How does a binder grip a surface where acidic and greasy side chains lie side by side? This site on a Burkholderia toxin poses that problem: its helices mix glutamates with leucines and aromatic rings, next to a short stretch of strand. Burying hydrocarbon is generally favorable, while burying a charge without a partner is costly.

Target sequence: MPAKVRVVRLTPLAETDLEEIWLYTFETWSIEQAERYVGELTAAFERLARGEWVGRPSRARDGYLRCLVGSHVVFFRETAHTLDVIRVLHQRMDVDRYL

Starting nanobody: EVQLVESGGGVVQPGGSLRLSCAASGFTSNFRLMYWYRQAAGIERELIASITGDGNTRYVDSVKGRFTISRDNSENTMYLQMNSLRAEDTGLYYCASVQWDRDRALRLKIYWGQGTLVTVSS

All structures and outcomes here are computed rather than measured, so read every effect on binding as a prediction. Each mutant is built on and compared with the reference, the best design so far, initially the starting nanobody. Edited residues always belong to the binder, in its loops CDR1, CDR2 and CDR3, and the partners they touch belong to the target.

Problem: What does R32L/L33G/S50D do? In CDR1, Arg32 forms salt bridges with the target's Glu15 and Glu19, and Leu33 touches Glu19, Trp22 and Leu23. Ser50 in CDR2 also meets Leu23.

Solution: The mutant is inferior by the score, and no reliable pose emerges. Lost charge pairing, lost packing and a new acid facing an acidic target could each contribute.

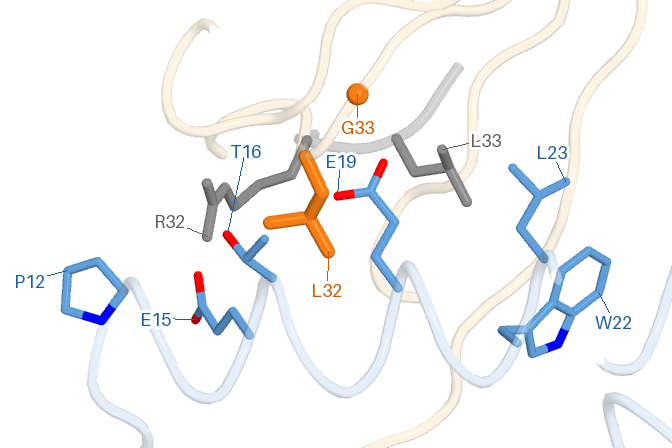
R32L and L33G near target Glu15, Glu19, Trp22 and Leu23, with old side chains gray, new ones orange and target residues blue. Dashes in these pictures mark polar contacts in a single prediction; the text counts only contacts that most of the models share.

Problem: In CDR3, Arg102 pairs with target Glu15, while Leu106 sits against Val8, Leu10, Thr42 and Phe45. How does R102Y/L106V fare?

Solution: It is superior by the score and becomes the reference. Tyr102 hydrogen-bonds to Glu15 and rests on Leu10, while Val106 keeps leucine's partners and adds packing against Glu46. Tyrosine plausibly suits this boundary between polar and greasy surface, though the credit cannot be divided.

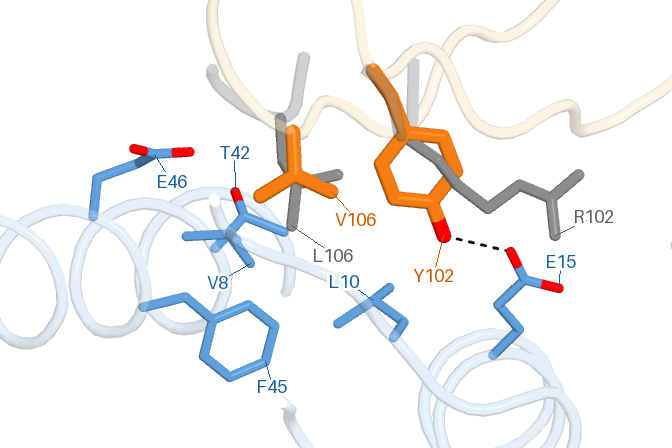
L106V and R102Y with target Val8, Leu10, Glu15 and Phe45.

Problem: What follows from R32K/Y35E/L108I? Arg32 pairs with target Glu15 and Glu19, Tyr35 in CDR1 lies against Trp22 and Phe26, and Leu108 in CDR3 touches Trp22 and Val38.

Solution: By the score this mutant is far inferior, and it cannot be placed with confidence. A carboxylate facing two aromatic rings is a likely liability, but the two conservative edits may matter too.

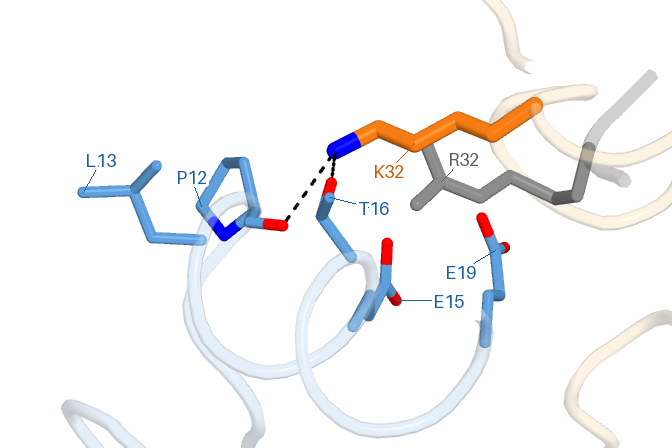
R32K with target Glu15, Thr16 and Glu19.

Problem: Tyr35 covers target Trp22 and Phe26, and Tyr102 contacts Leu10 and Glu15. What happens when Y35L/Y102F replaces both tyrosines?

Solution: The result is far inferior by the score. Leu35 reaches only Trp22, and Phe102 touches Val8 and Leu10 but has no hydroxyl to offer Glu15. Losing the Phe26 contact, the hydrogen bond or both may explain the drop.

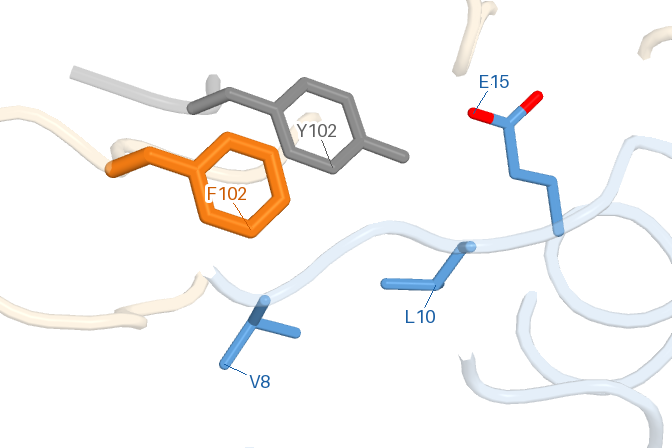
Y102F with target Val8, Leu10 and Glu15.

Problem: Arg58 in CDR2 forms a salt bridge with target Glu27. In CDR3, Gln99 has no steady partner and Ala105 touches Glu46. Where does R58A/Q99S/A105G rank?

Solution: It is about level by the score, so the reference stays. The pose shifts, Ala58 and Ser99 hold no lasting contacts, and Gly105 only grazes Glu46. The salt bridge may be worth little, or new packing elsewhere may offset its loss.

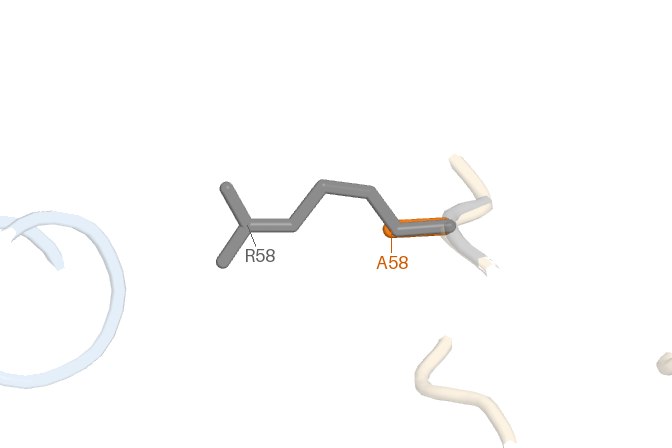
R58A, with the old binder laid onto the new pose and no target residue near enough to draw.

Problem: How does R32Y/Y35F/L108V compare? It alters the arginine paired with target Glu15 and Glu19, the ring on Trp22 and Phe26, and the leucine on Trp22 and Val38.

Solution: The score rates it far inferior. Tyr32 merely brushes Glu19, Phe35 keeps only Trp22, and Val108 keeps only Val38. The missing salt bridges and thinner packing are plausible causes, with no single edit isolated.

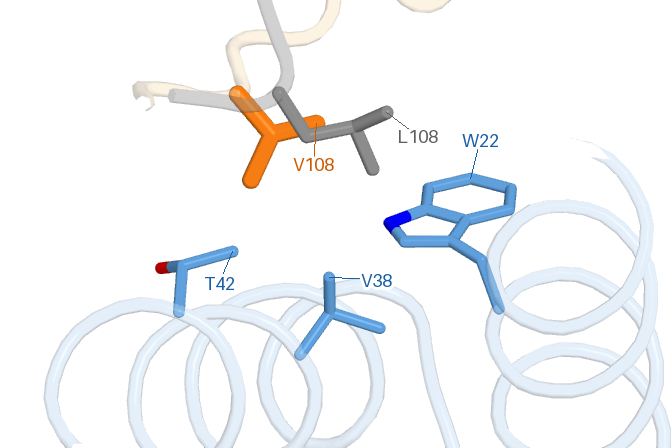
L108V with target Trp22, Val38 and Thr42.

Problem: Tyr102 meets target Leu10 and Glu15, Ala105 touches Glu46, and Val106 nestles among Val8, Leu10, Thr42, Phe45 and Glu46. What comes of Y102R/A105G/V106G?

Solution: This mutant is far inferior by the score. In a shifted pose, Arg102 hydrogen-bonds to the backbone of Val8, Gly105 hardly reaches the target, and Gly106 offers just a backbone hydrogen bond to Thr42. The glycines probably leave the hydrophobic patch uncovered and loosen the loop.

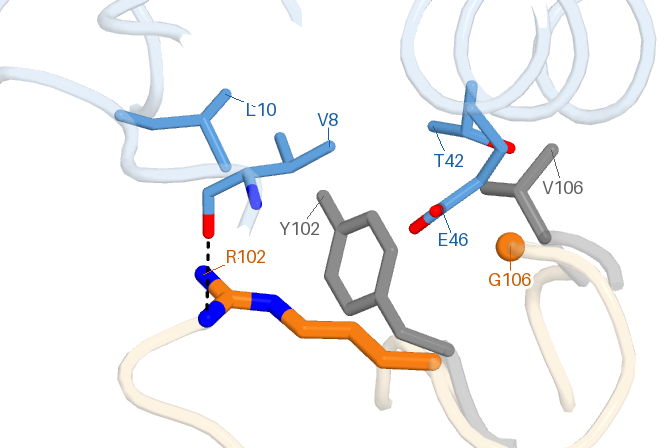
V106G and Y102R with target Val8, Leu10, Thr42 and Glu46, the old binder laid onto the new pose.

Problem: What does T52H/R58Y do in CDR2, where Thr52 has no steady contact and Arg58 pairs with target Glu27?

Solution: The score is essentially unchanged, and the edits are not kept. The binder shifts, with His52 against Leu23 and Tyr58 lacking a regular partner. Again the Arg58 salt bridge appears dispensable.

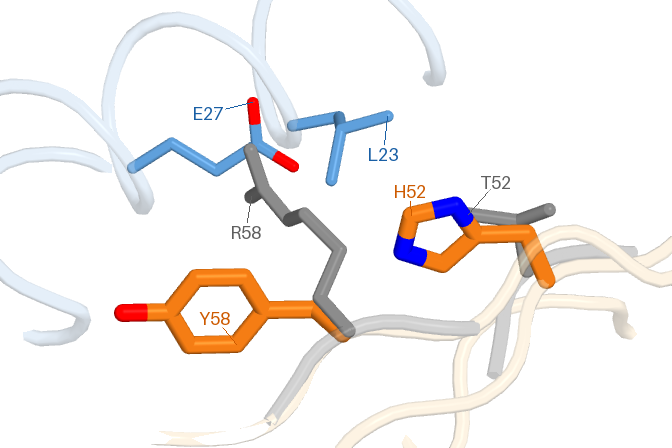
R58Y and T52H with target Leu23 and Glu27, the old binder laid onto the new pose.

Problem: Arg32 pairs with target Glu15 and Glu19, Arg58 pairs with Glu27, and Leu108 touches Trp22 and Val38. How does R32H/R58S/L108V rank?

Solution: It is far inferior by the score and yields no trustworthy pose. Since other mutants tolerate losing Arg58, suspicion falls on the shorter Val108 and on His32, which is mostly uncharged at neutral pH.

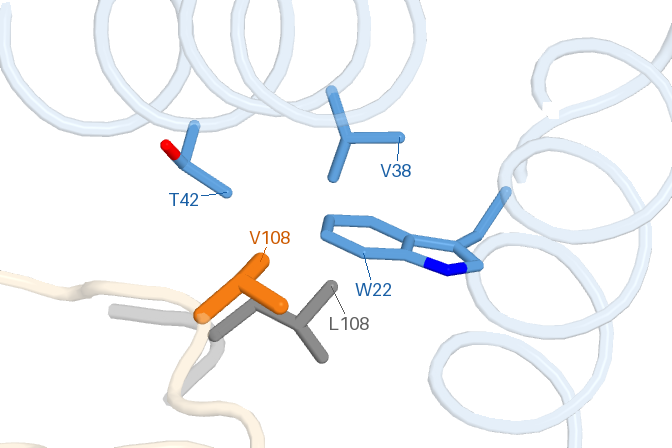
L108V beside target Trp22, Val38 and Thr42.

Problem: Leu33 contacts target Glu19 and Leu23, Tyr35 contacts Trp22 and Phe26, and Thr52 has no steady partner. What is the effect of L33V/Y35I/T52K?

Solution: Superior by the score, this mutant becomes the reference. Val33 and Ile35 retain their predecessors' partners, and Lys52 forms a salt bridge with Glu20, while binder Arg58 loses its bridge to Glu27. The new charge pair is an appealing explanation, although all three edits arrive together.

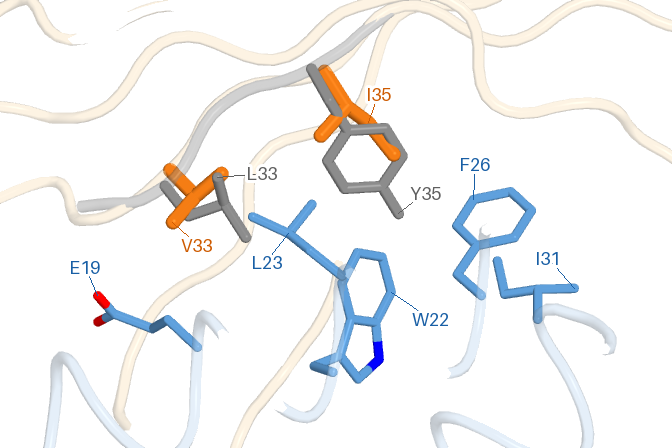
Y35I and L33V with target Glu19, Trp22, Leu23 and Phe26.

Problem: Where does R32K/V98Y/V106Y land? Arg32 bridges target Glu15 and Glu19, Val98 in CDR3 touches Trp22, and Val106 lies against Val8, Leu10 and Thr42.

Solution: By the score it is far inferior, with no dependable pose to inspect. Two large rings may crowd spaces that fit valine, and lysine may not reproduce the spread of hydrogen bonds that arginine offers.

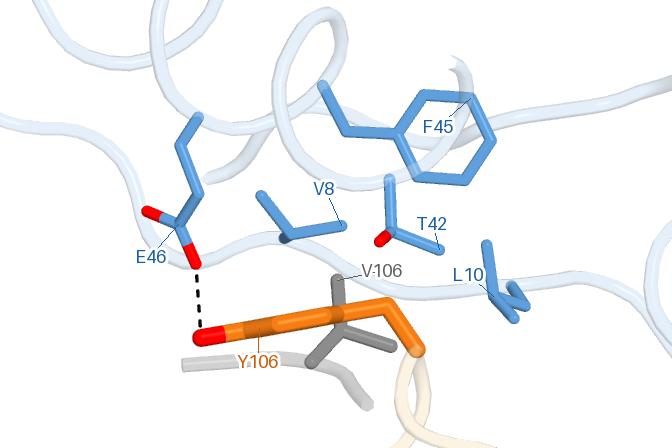
V106Y with target Val8, Leu10, Thr42 and Phe45.

Problem: Trp100 in CDR3 rests on target Leu10, Glu15 and Leu18 and hydrogen-bonds to Glu19. Val106 touches Val8, Leu10 and Thr42. What does W100K/V106L bring?

Solution: The mutant proves far inferior by the score, and its placement is uncertain. Leu106 is accommodated in the starting design, so the likelier cause is trading a broad indole ring for a thin, charged chain.

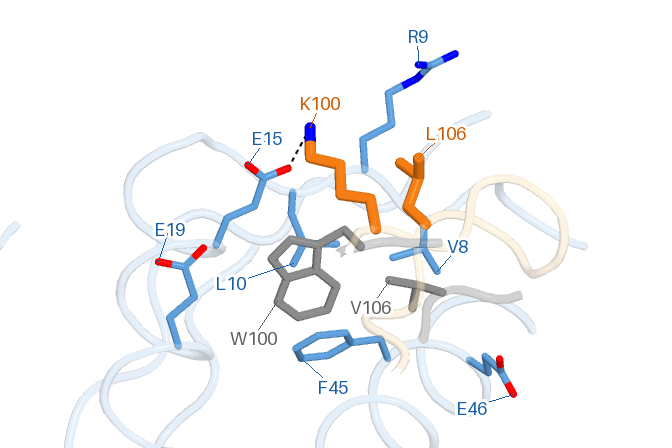
V106L and W100K with target Val8, Leu10, Glu15 and Glu19.

Problem: Arg58 now pairs with target Glu20 and touches Leu23, Val98 meets Trp22, and Ala105 meets Glu46. What if R58A/V98G/A105G trims all three?

Solution: The two designs are comparable by the score, and the reference stands. Ala58 and Gly98 lose steady contact, and Gly105 only skims Glu46. Binder Lys52 and Trp112 pick up target Leu23 and Trp22 respectively, which may compensate.

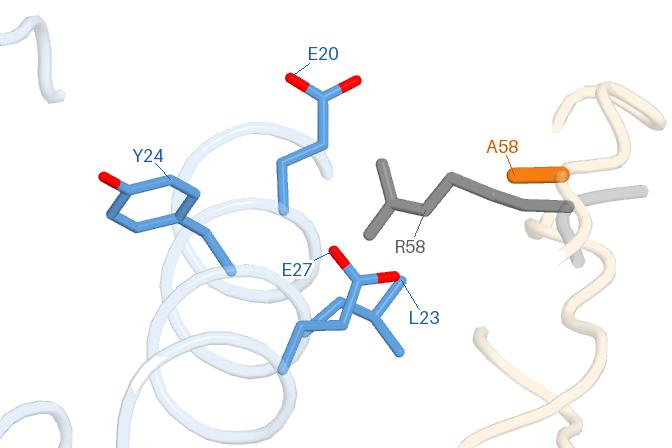
R58A with target Glu20, Leu23 and Glu27.

Problem: How does V33L/I35F/V98G fare? Val33 touches target Glu19 and Leu23, Ile35 touches Trp22 and Phe26, and Val98 also touches Trp22.

Solution: It is superior by the score, and all three edits carry forward. Leu33 keeps the same partners, Gly98 has none, and Phe35 spans Trp22, Leu23 and Phe26. That wider hydrophobic coverage may be the gain. Phe35 reaches only Trp22 in R32Y/Y35F/L108V, so its value seems to depend on its surroundings.

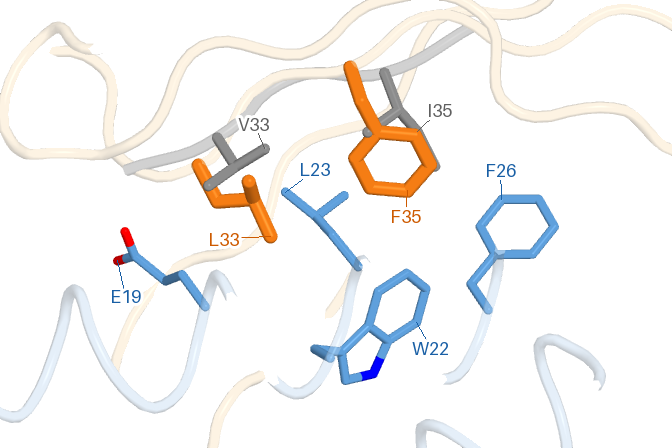
I35F and V33L with target Glu19, Trp22, Leu23 and Phe26.

Problem: Asp54 in CDR2 touches target Thr16, and Val106 sits among Val8, Leu10, Thr42, Phe45 and Glu46. What results from D54H/V106D?

Solution: The score marks it as far inferior. His54 loses Thr16, and Asp106 retains only Val8 and Glu46, placing its negative charge near that glutamate. Repulsion and lost hydrophobic packing probably both hurt.

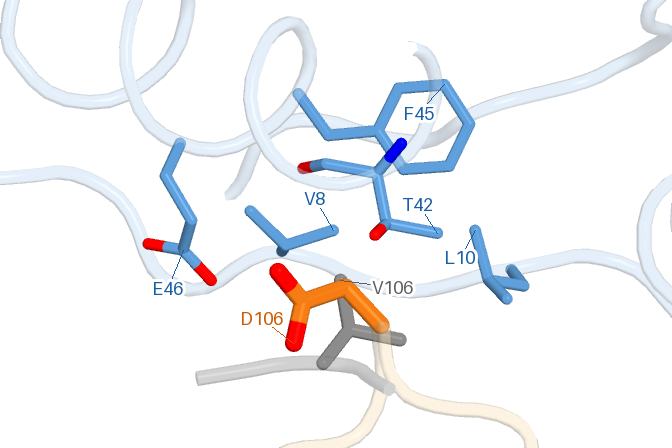
V106D with target Val8, Leu10, Phe45 and Glu46.

Problem: Phe35 spans target Trp22, Leu23 and Phe26, Tyr102 meets Leu10 and Glu15, and Val106 lies between the strand and Phe45. How does F35W/Y102K/V106Y compare?

Solution: It comes out far inferior by the score. Trp35 keeps the same partners, and Lys102 pairs with Glu15 but gives up Leu10. Tyr106 lies along Val8, Arg9 and Leu10, no longer packing against the helix, which suggests it is too large for valine's place. The other edits may share the blame.

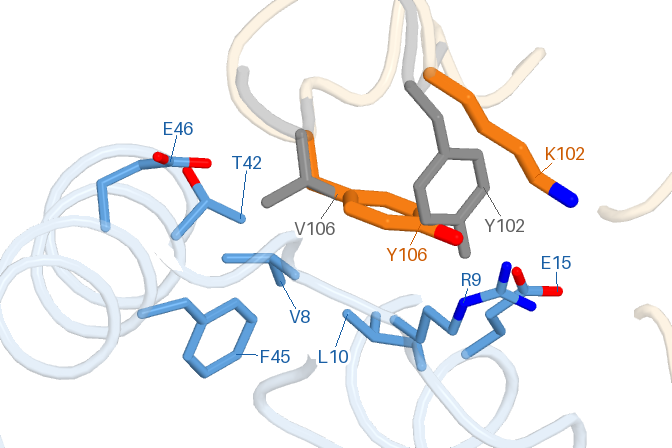
V106Y and Y102K with target Val8, Arg9, Leu10 and Glu15.

Problem: Arg32 bridges target Glu15 and Glu19, and Leu108 touches Trp22. What does R32K/L108V change?

Solution: Though both edits are conservative, the mutant is far inferior by the score. Lys32 has a backbone hydrogen bond to Glu19 but neither salt bridge, and Val108 leaves Trp22 and scarcely reaches Val38. Shape and reach seem to matter beyond charge or greasiness, though neither edit is tested alone.

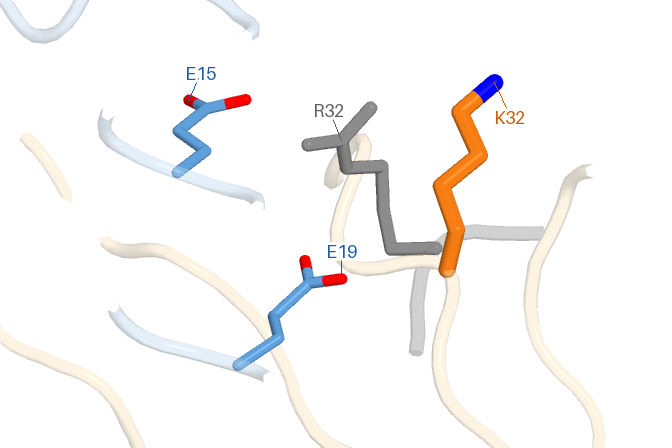
R32K with target Glu15 and Glu19.

The best design overall is the reference produced by V33L/I35F/V98G. It differs from the start by Y35F/T52K/V98G/R102Y/L106V, is far superior to it by the score, and has a confidently predicted interface.

Final nanobody: EVQLVESGGGVVQPGGSLRLSCAASGFTSNFRLMFWYRQAAGIERELIASIKGDGNTRYVDSVKGRFTISRDNSENTMYLQMNSLRAEDTGLYYCASGQWDYDRAVRLKIYWGQGTLVTVSS

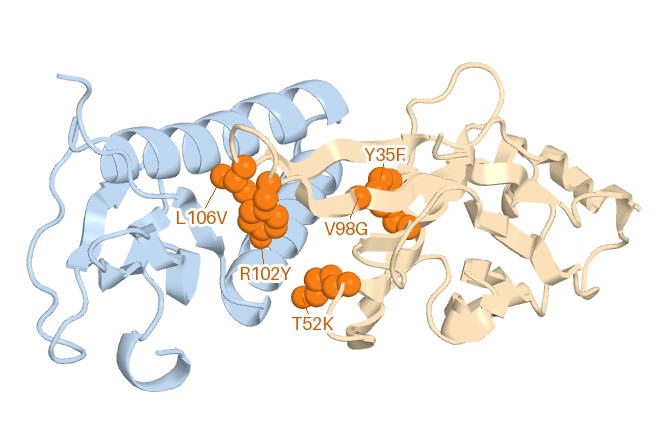
The whole final complex, with the target pale blue, the binder pale orange and side chains that differ from the start as orange spheres.

The predictions favor a binder that answers the target's acids with well-placed positive charges: Arg32 for Glu15 and Glu19, and Lys52 for Glu20. They favor hydrophobic cover over the target's Trp22, Leu23 and Phe26, supplied by binder Leu33, Phe35 and Leu108. Where the target's Leu10 borders the acids, they prefer rings that also hydrogen-bond, the binder's Trp100 and Tyr102. At binder position 106, a compact hydrophobic residue such as valine suits the patch formed by the target's Val8, Leu10, Thr42 and Phase45.

Binder positions 58, 98 and 105 appear tolerant of smaller residues. Because the edits come in groups, the cautions are inferences too: for predicted binding, avoid replacing Arg32 even with lysine, removing the Trp100 ring, shortening Leu108, placing acids at 35 or 106, or putting glycine or a bulky ring at 106.